# Designing a Nanobody Against a Bacillales Cytoplasmic Protein

Our target is a cytoplasmic protein from Bacillales, possibly one domain of a longer chain. The binder is a nanobody of 117 residues, and both chains are numbered sequentially from their first residue.

Target sequence: MSTDTLERLYQLIAEKLVEIIPDEWKKIYLYAEILSDSRTIYFYYESQTLNRLVYSHNIPETYEVEESIYNDMLSELGQYFDALHAESKKISLEDWSSLTMYLDNTGKFSIDFDYKGKYKLGLGLQKVVWKYEVLGIYPSDEYYQKKLDDYLKNQEHN

Starting nanobody: QVQLVESGGGLVQPGGSLRLSCAASRSISSFLYMGWYRQAPGKERESVASHNRNGVKVYADSVKGRFTISRDNAKNTVYLQMNSLKPEDTAVYYCTTLESPYFRRSWGQGTQVTVSS

The two are predicted to dock like this:
């Protein structure tokens, strides 16, 4: 029941990501957060042709893709994550609030589920922490540098 | 399994032009990508240009403005027009495709491009 459904959803997610990204890529780093009244989905990928990391929401500007087309594809991706969350809930006593997905260009993927609310930090800090921990990107803004440093210091004492 | 056959490589002087061709054994209109990679001696293979199913073309910064990717669906062929060639463009050029559903990647045998005076 659940295992075949999960595998199908992972396949649909991977295929949708290939459709959304109009470029050759090496690795995708995706954040998904599914809450009762909202969802947040974004990703970064290593463009092989541009030879840099590209933020998903910059795809329309970077490649001159219509924003409405991109937004429709992103919405379809979101629906697969909604389904993934619902199916996961059927199987587990604890449901995840967010996940990090890694996918490389050989089709190998992995998912780190967050059941403990690690990224329930508020909008600005959540993404800053995720980008640092997943991508190694330190924020350029002094306010968020301090917030990140404080966050990391607190994790060391926990 | 799709077969890809490159042609059009050769020796050319700096500033010269070459046109690479990649003929596919079946219809190219359904491929997710068709594109060109290159590999210089001692370096990793790098993406040079790609043309996705939706008509989006992407170029490496090092070739933008000098190289043009195009395709002819009737001939199942992808082209790379290479103008203003530089010694740094010397490499083996490979045609590649990516297919769905299984994300199967296919490669041609490669064609040598040498830019030398």

Every structure and every binding outcome here is a computer estimate, and none has been tested at the bench.

## The site

The starting nanobody sits on a patch with two characters. One is acidic: Glu15, Glu19, Asp23 and Glu24 of the target. The other is greasier: Val18, Pro22, Leu50 and Tyr63, with Gln48 and Thr49 close by.

On the binder, Arg53 pairs with Glu19 and Arg105 with Glu24, both as salt bridges. Val56 and Val58 cover Pro22, Tyr63 and their neighbors, while Leu32 and Phe103 reach Val18. Tyr33, Tyr37 and Ser47 complete the contact.

Each design below changes the best binder so far, which I call the baseline.

## N52I/V58M

In the baseline, binder Asn52 rests on target Pro22, and Val58 lies against Asp23, Thr49, Leu50 and Tyr63. Both mutations bring in larger hydrophobic side chains.

By the model's reckoning, the N52I/V58M variant is a far weaker binder than the baseline, which stays put. The model doesn't settle on a trustworthy placement, so there are no new contacts to read. Perhaps the longer methionine is a poor fit where valine sat, but the pair can't be separated.

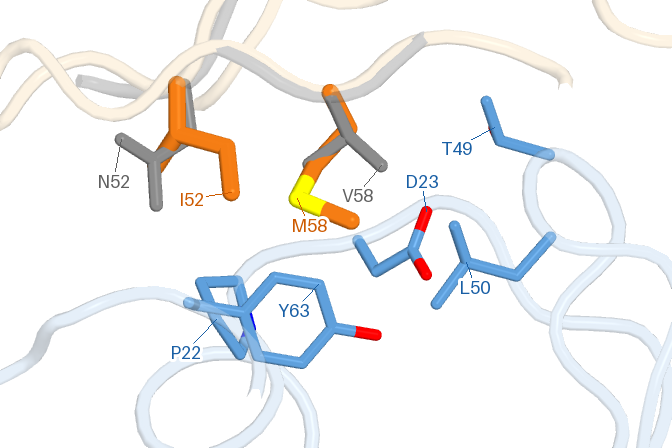
Close-up of N52I and V58M, laid onto the earlier design's pose, with old side chains gray, new ones orange, and target Pro22, Asp23, Thr49, Leu50 and Tyr63 blue. Throughout, dashed lines are the polar contacts of just the one model drawn; the text follows the consensus of the predictions, so the two can differ.

## L32Y/P101L

Binder Leu32 packs against target Val18. Pro101 only grazes Gln11 and Glu15.

Tagged L32Y/P101L; the binder is now predicted to bind the target more readily, and it becomes the baseline. Tyr32 keeps the Val18 contact, Leu101 still only grazes its neighbors, and Phe103 lets go of Glu15. These contacts don't explain the gain. Tyrosine does offer both an aromatic face and a polar group, which may suit a site that is part greasy, part polar.

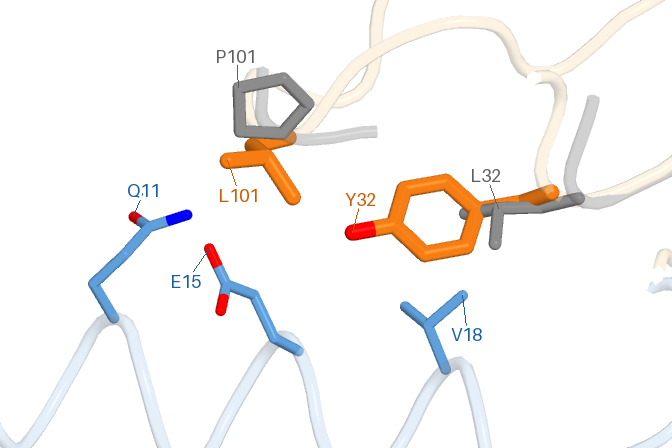
Close-up of L32Y and P101L with target Gln11, Glu15 and Val18.

## Y59N/T96Q

Binder Tyr59 lightly touches target Thr49 and Leu50, and Thr96 has no lasting contact.

Here is the call for Y59N/T96Q: predicted binding is down, and the baseline holds. Asn59 keeps the same light touch, and Gln96 now brushes Glu24. The visible cost is elsewhere: Tyr33 and Tyr37 both lose their hydrogen bonds to Glu24. That loss may account for the drop, though we can't say which mutation causes it.

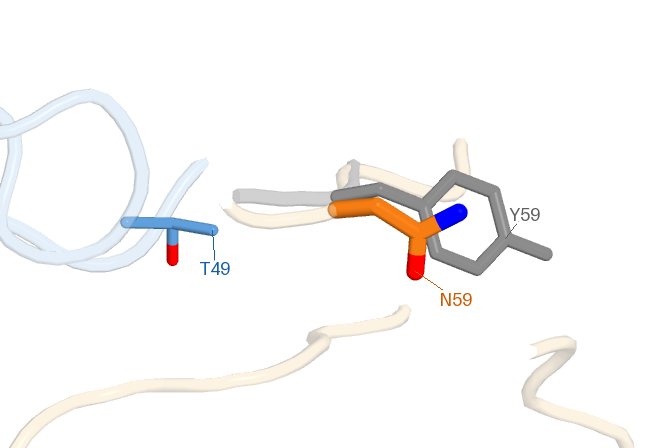
Close-up of Y59N with target Thr49.

## Y33S/F103L

Binder Tyr33 hydrogen-bonds to target Glu24 and packs against it. Phe103 spreads over Ala14, Val18, Trp25 and Gly107. Both mutations make the side chain smaller.

It is Y33S/F103L that is being evaluated, and the resulting binder is predicted to be tighter than the baseline, so it takes over that role. Ser33 merely skims Glu24, and Leu103 keeps only Val18, while Ser47 now packs on Glu24. On paper that is mostly lost contact, so the contact list doesn't explain the improvement.

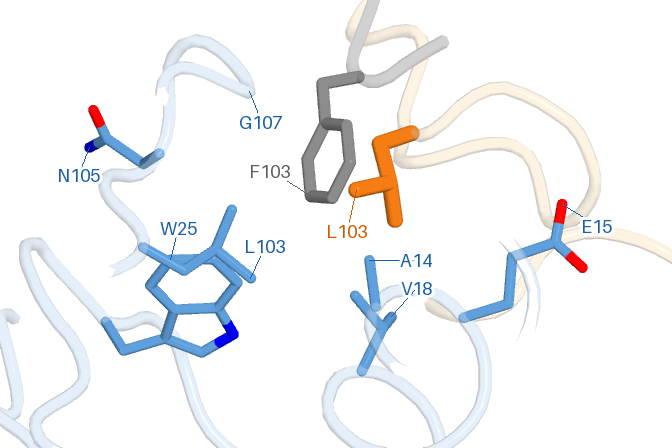
Close-up of F103L with target Ala14, Glu15, Val18, Trp25, Leu103, Asn105 and Gly107.

## S33A/N52F/R53S/L101G

All four binder residues here touch the target lightly: Ser33 at Glu24, Asn52 at Pro22, Arg53 at Glu19, and Leu101 at Gln11 and Glu15.

The sequence containing S33A/N52F/R53S/L101G is predicted to bind the target far more loosely, and the baseline remains. Phe52 does gain packing on Pro22 and Asp23. Ser53, however, has no lasting contact, and Gly101 grazes only Glu15. A likely factor is the loss of side chain at 101 and of positive charge at 53, but four simultaneous changes leave the blame shared.

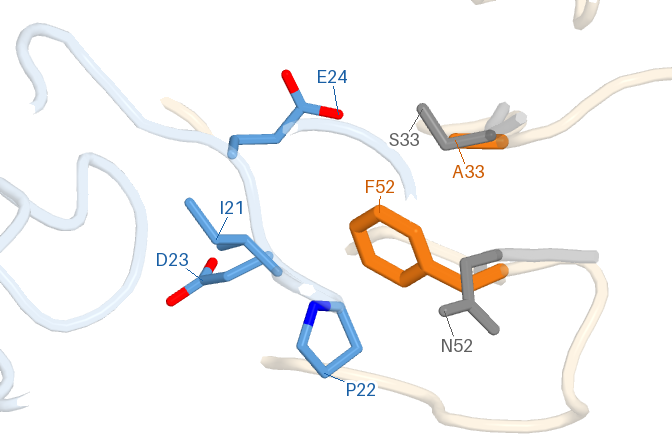
Close-up of S33A and N52F with target Ile21, Pro22, Asp23 and Glu24.

## S33P/R105L

Binder Ser33 skims target Glu24, while Arg105 holds the same glutamate in a salt bridge.

Scored S33P/R105L. Predicted verdict: a large loss, and the baseline stands. The model offers no reliable placement to inspect. Leucine carries no charge, so it can't replace the salt bridge, though the proline may contribute too.

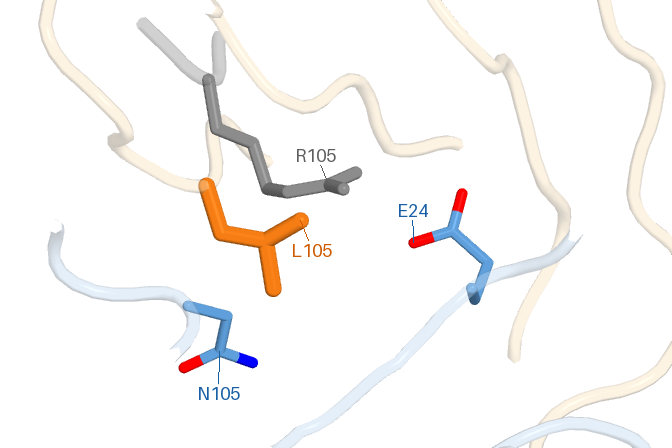
Close-up of R105L with target Glu24 and Asn105.

## S50D/L98D

Binder Ser50 sits lightly beside target Asp23 and Glu24, and Leu98 packs on Val18. Each becomes an aspartate.

By the model's reckoning, the S50D/L98D variant is a far weaker binder than the baseline, which is kept. Its placement is too uncertain to read contacts from. The probable reason is charge: two new negative groups face a patch that is already acidic.

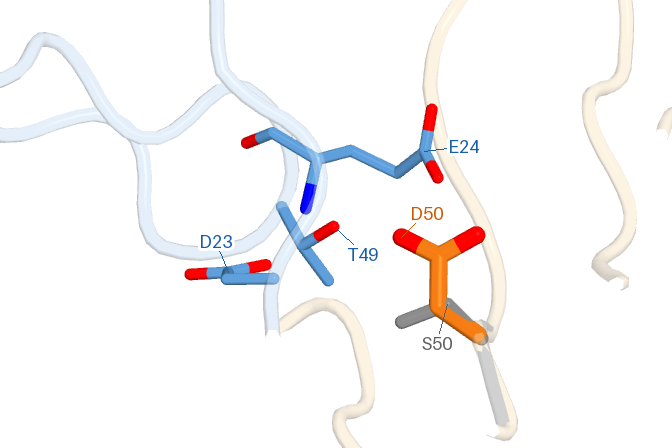
Close-up of S50D, laid onto the earlier design's pose, with target Asp23, Glu24 and Thr49.

## V56W/V58R/S100K/Y102Q

Binder Val56 packs on target Pro22 and Tyr63, and Val58 on Asp23, Thr49, Leu50 and Tyr63. Ser100 lightly meets Glu15, and Tyr102 lightly meets Gln11.

Tagged V56W/V58R/S100K/Y102Q; the binder is now predicted to bind the target much less readily, and the baseline is unchanged. Again, the pose can't be trusted. Swapping two compact valines for much bulkier side chains may disturb a snug hydrophobic contact, but the other two mutations can't be cleared.

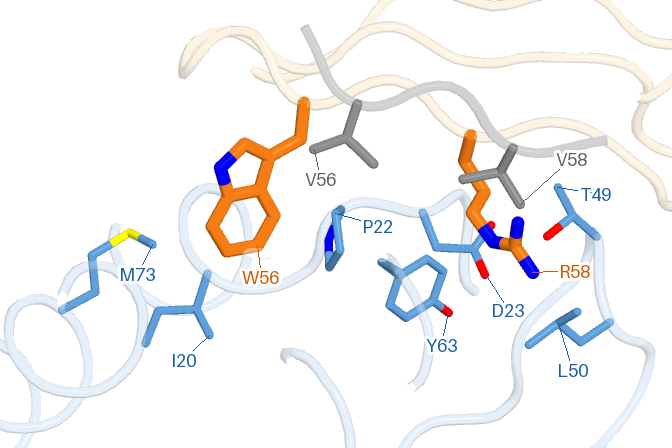
Close-up of V56W and V58R with target Ile20, Pro22, Asp23, Thr49, Leu50, Tyr63 and Met73.

## L101R/R105H

Binder Leu101 grazes target Gln11 and Glu15, and Arg105 makes its salt bridge with Glu24.

Here is the call for L101R/R105H: predicted binding is down, and the baseline carries on. Arg101 touches only Gln11. His105 still hydrogen-bonds to Glu24, but the salt bridge is gone. Histidine is less reliably charged than arginine, which may explain part of the loss.

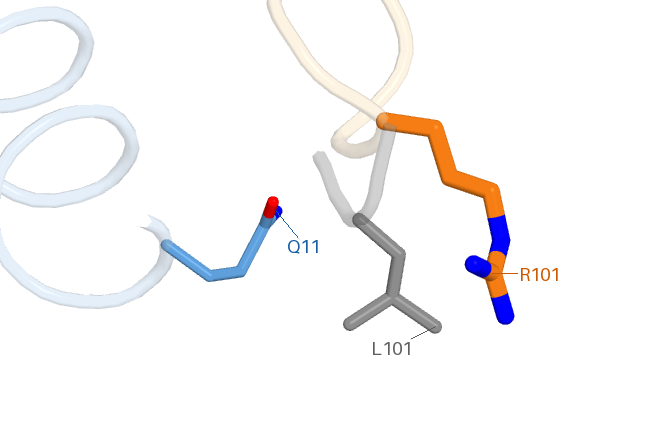
Close-up of L101R, with the old binder laid onto the new pose, and target Gln11.

## Y32S/S50K/R53E/R105N

Binder Tyr32 packs on target Val18, Ser50 lies near Asp23 and Glu24, Arg53 lightly meets Glu19, and Arg105 pairs with Glu24.

It is Y32S/S50K/R53E/R105N that is being evaluated, and the resulting binder is predicted to be far looser than the baseline, which stays. No dependable pose emerges. Glu53 would place a negative charge near Glu19, and Asn105 gives up a positive one; either could hurt, as could the lost aromatic ring at 32.

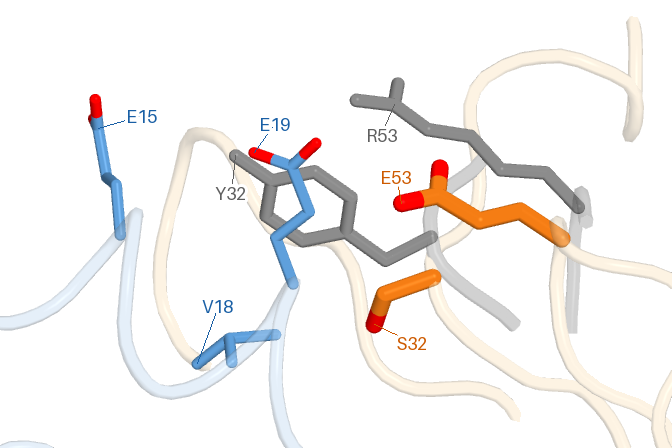
Close-up of Y32S and R53E with target Glu15, Val18 and Glu19.

## S50N/R105T

Binder Ser50 has its light contact with target Asp23 and Glu24, and Arg105 its salt bridge with Glu24.

The sequence containing S50N/R105T is predicted to bind the target far more loosely, so the baseline is retained. The new pose is unreliable. Threonine is uncharged and can't form the salt bridge, which is a plausible cause, although S50N may matter as well.

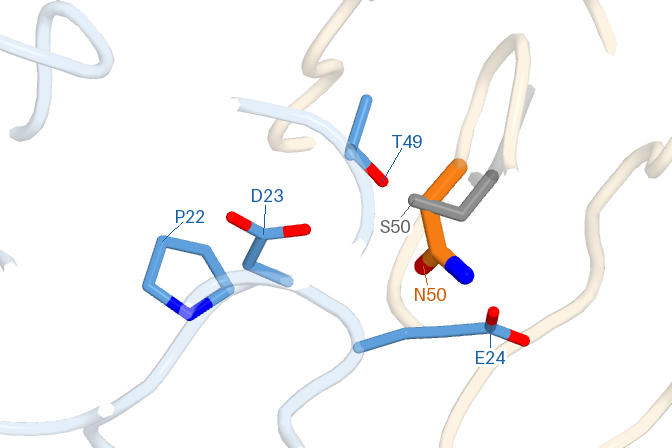
Close-up of S50N with target Pro22, Asp23, Glu24 and Thr49.

## Y32W/R53G

Binder Tyr32 packs on target Val18, and Arg53 lightly touches Glu19.

Scored Y32W/R53G. Predicted verdict: loss, and the baseline holds. Neither new residue keeps a lasting contact. There are gains nearby: the Asn52 side chain hydrogen-bonds to the backbone of Pro22, Ser100 packs on Val18, and the backbone of Tyr102 hydrogen-bonds to Glu15. They evidently don't compensate. Tryptophan is bulkier than tyrosine and may not fit the same spot.

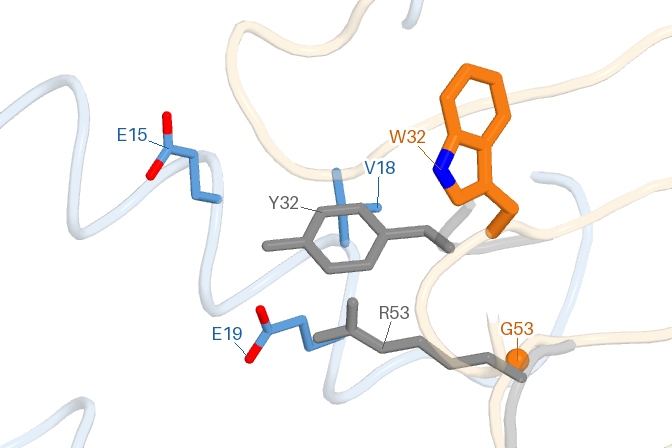
Close-up of Y32W and R53G with target Glu15, Val18 and Glu19.

## N52F/L98R/Y102S/R104D

Binder Asn52 lightly touches target Pro22, Leu98 packs on Val18, Tyr102 grazes Gln11, and Arg104 has no lasting contact.

By the model's reckoning, the N52F/L98R/Y102S/R104D variant is a stronger binder than the baseline and replaces it. Phe52 packs on Pro22 and Asp23, and Arg98 forms a salt bridge with Glu24. Ser102 and Asp104 make no lasting contact, while Leu101 now packs on Val18 and Glu19. The new charge pairing is a sensible candidate for the gain, but nothing here isolates it.

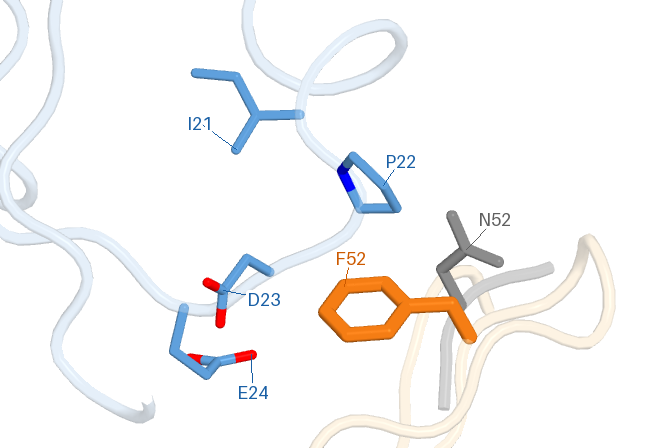
Close-up of N52F with target Ile21, Pro22, Asp23 and Glu24.

## F52T/L101F

Binder Phe52 packs on target Pro22 and Asp23, and Leu101 on Glu15, Val18 and Glu19.

Tagged F52T/L101F; the binder is now predicted to bind the target less readily, and the baseline stays. Thr52 keeps Pro22 but not Asp23, and Phe101 loses Val18. Tyr32 also drops Glu19, and binder Leu103 drops Asn105. The smaller, less greasy threonine probably covers less surface, though L101F may share the blame.

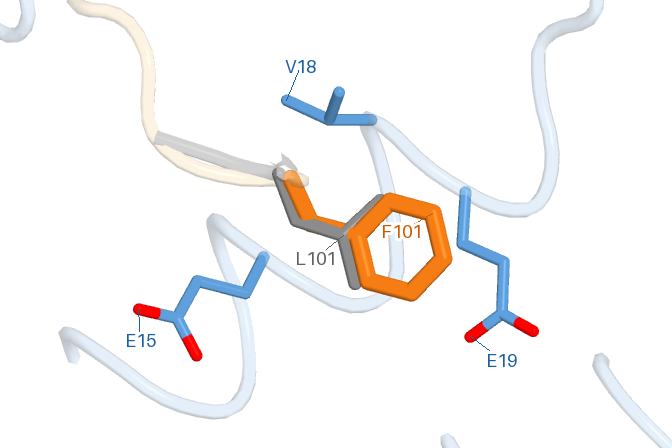
Close-up of L101F with target Glu15, Val18 and Glu19.

## S33F/L103F

Binder Ser33 skims target Glu24, and binder Leu103 packs on Trp25 and Asn105.

Here is the call for S33F/L103F: predicted binding is about flat, and the baseline is kept. Phe33 packs on Glu24, and Phe103 spreads widely, from Ala14 and Val18 to Gly107. Ser47 loses its packing on Glu24. Larger aromatic rings touch more of the target, yet the extra contact brings no clear predicted benefit.

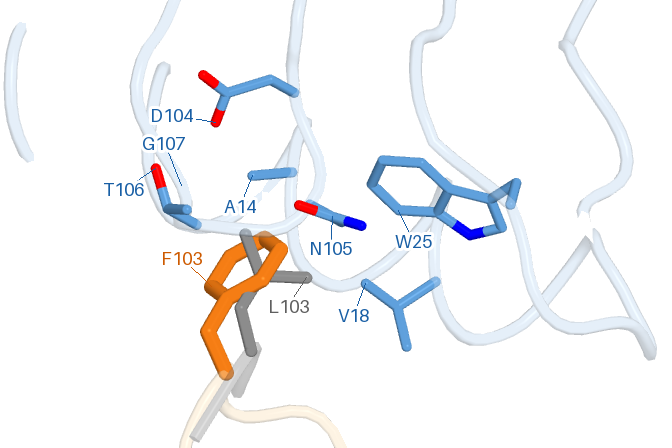
Close-up of L103F with target Ala14, Val18, Trp25, Leu103, Asp104, Asn105, Thr106 and Gly107.

## The final design

The best design is therefore the N52F/L98R/Y102S/R104D variant, which also carries L32Y, P101L, Y33S and F103L. It is predicted to bind far better than the starting nanobody, with a confident modeled interface.

Final nanobody: QVQLVESGGGLVQPGGSLRLSCAASRSISSFYSMGWYRQAPGKERESVASHFRNGVKVYADSVKGRFTISRDNAKNTVYLQMNSLKPEDTAVYYCTTRESLSLDRSWGQGTQVTVSS

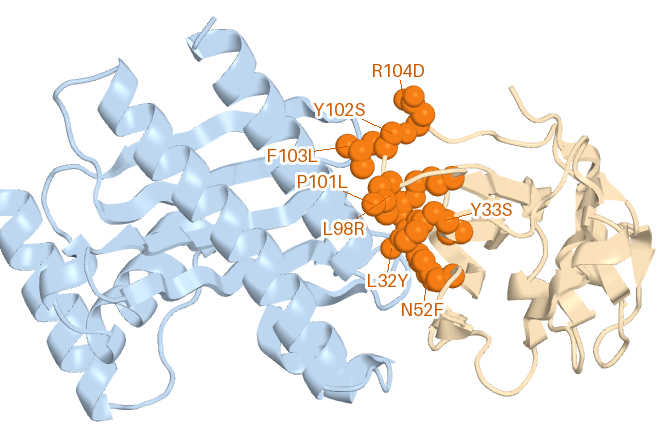
The whole final complex, with the target pale blue, the binder pale orange, and the side chains that differ from the start shown as orange spheres.

## What this target wants from a binder

The predictions favor positive charge facing Glu24. Arg105 is the steadiest example: leucine, histidine, asparagine and threonine all appear in weaker designs, though always with other mutations. At 98, arginine comes with a gain and aspartate with a large loss, again in company.

Around Val18, they favor tyrosine at 32, whose side chain in the final model also hydrogen-bonds to the backbone of Val18 and Ile21. Serine and tryptophan there both accompany losses. Leucine looks best at 101, where glycine, arginine and phenylalanine all sit in weaker designs.

Near Pro22 and Asp23, phenylalanine at 52 is promising but dependent on context, since it appears in one much weaker design and one stronger one. Val56 and Val58 are best left compact, as every replacement tried falls in a far weaker design. Ser50 is also best left alone: aspartate, lysine and asparagine all coincide with large losses, so charge alone can't be the explanation.

Positions 33 and 103 are more forgiving. Serine and leucine serve well there, and phenylalanine at both is about as good. What to avoid, then, is added negative charge against the acidic patch, the loss of Arg105, and the assumption that more contact means better binding.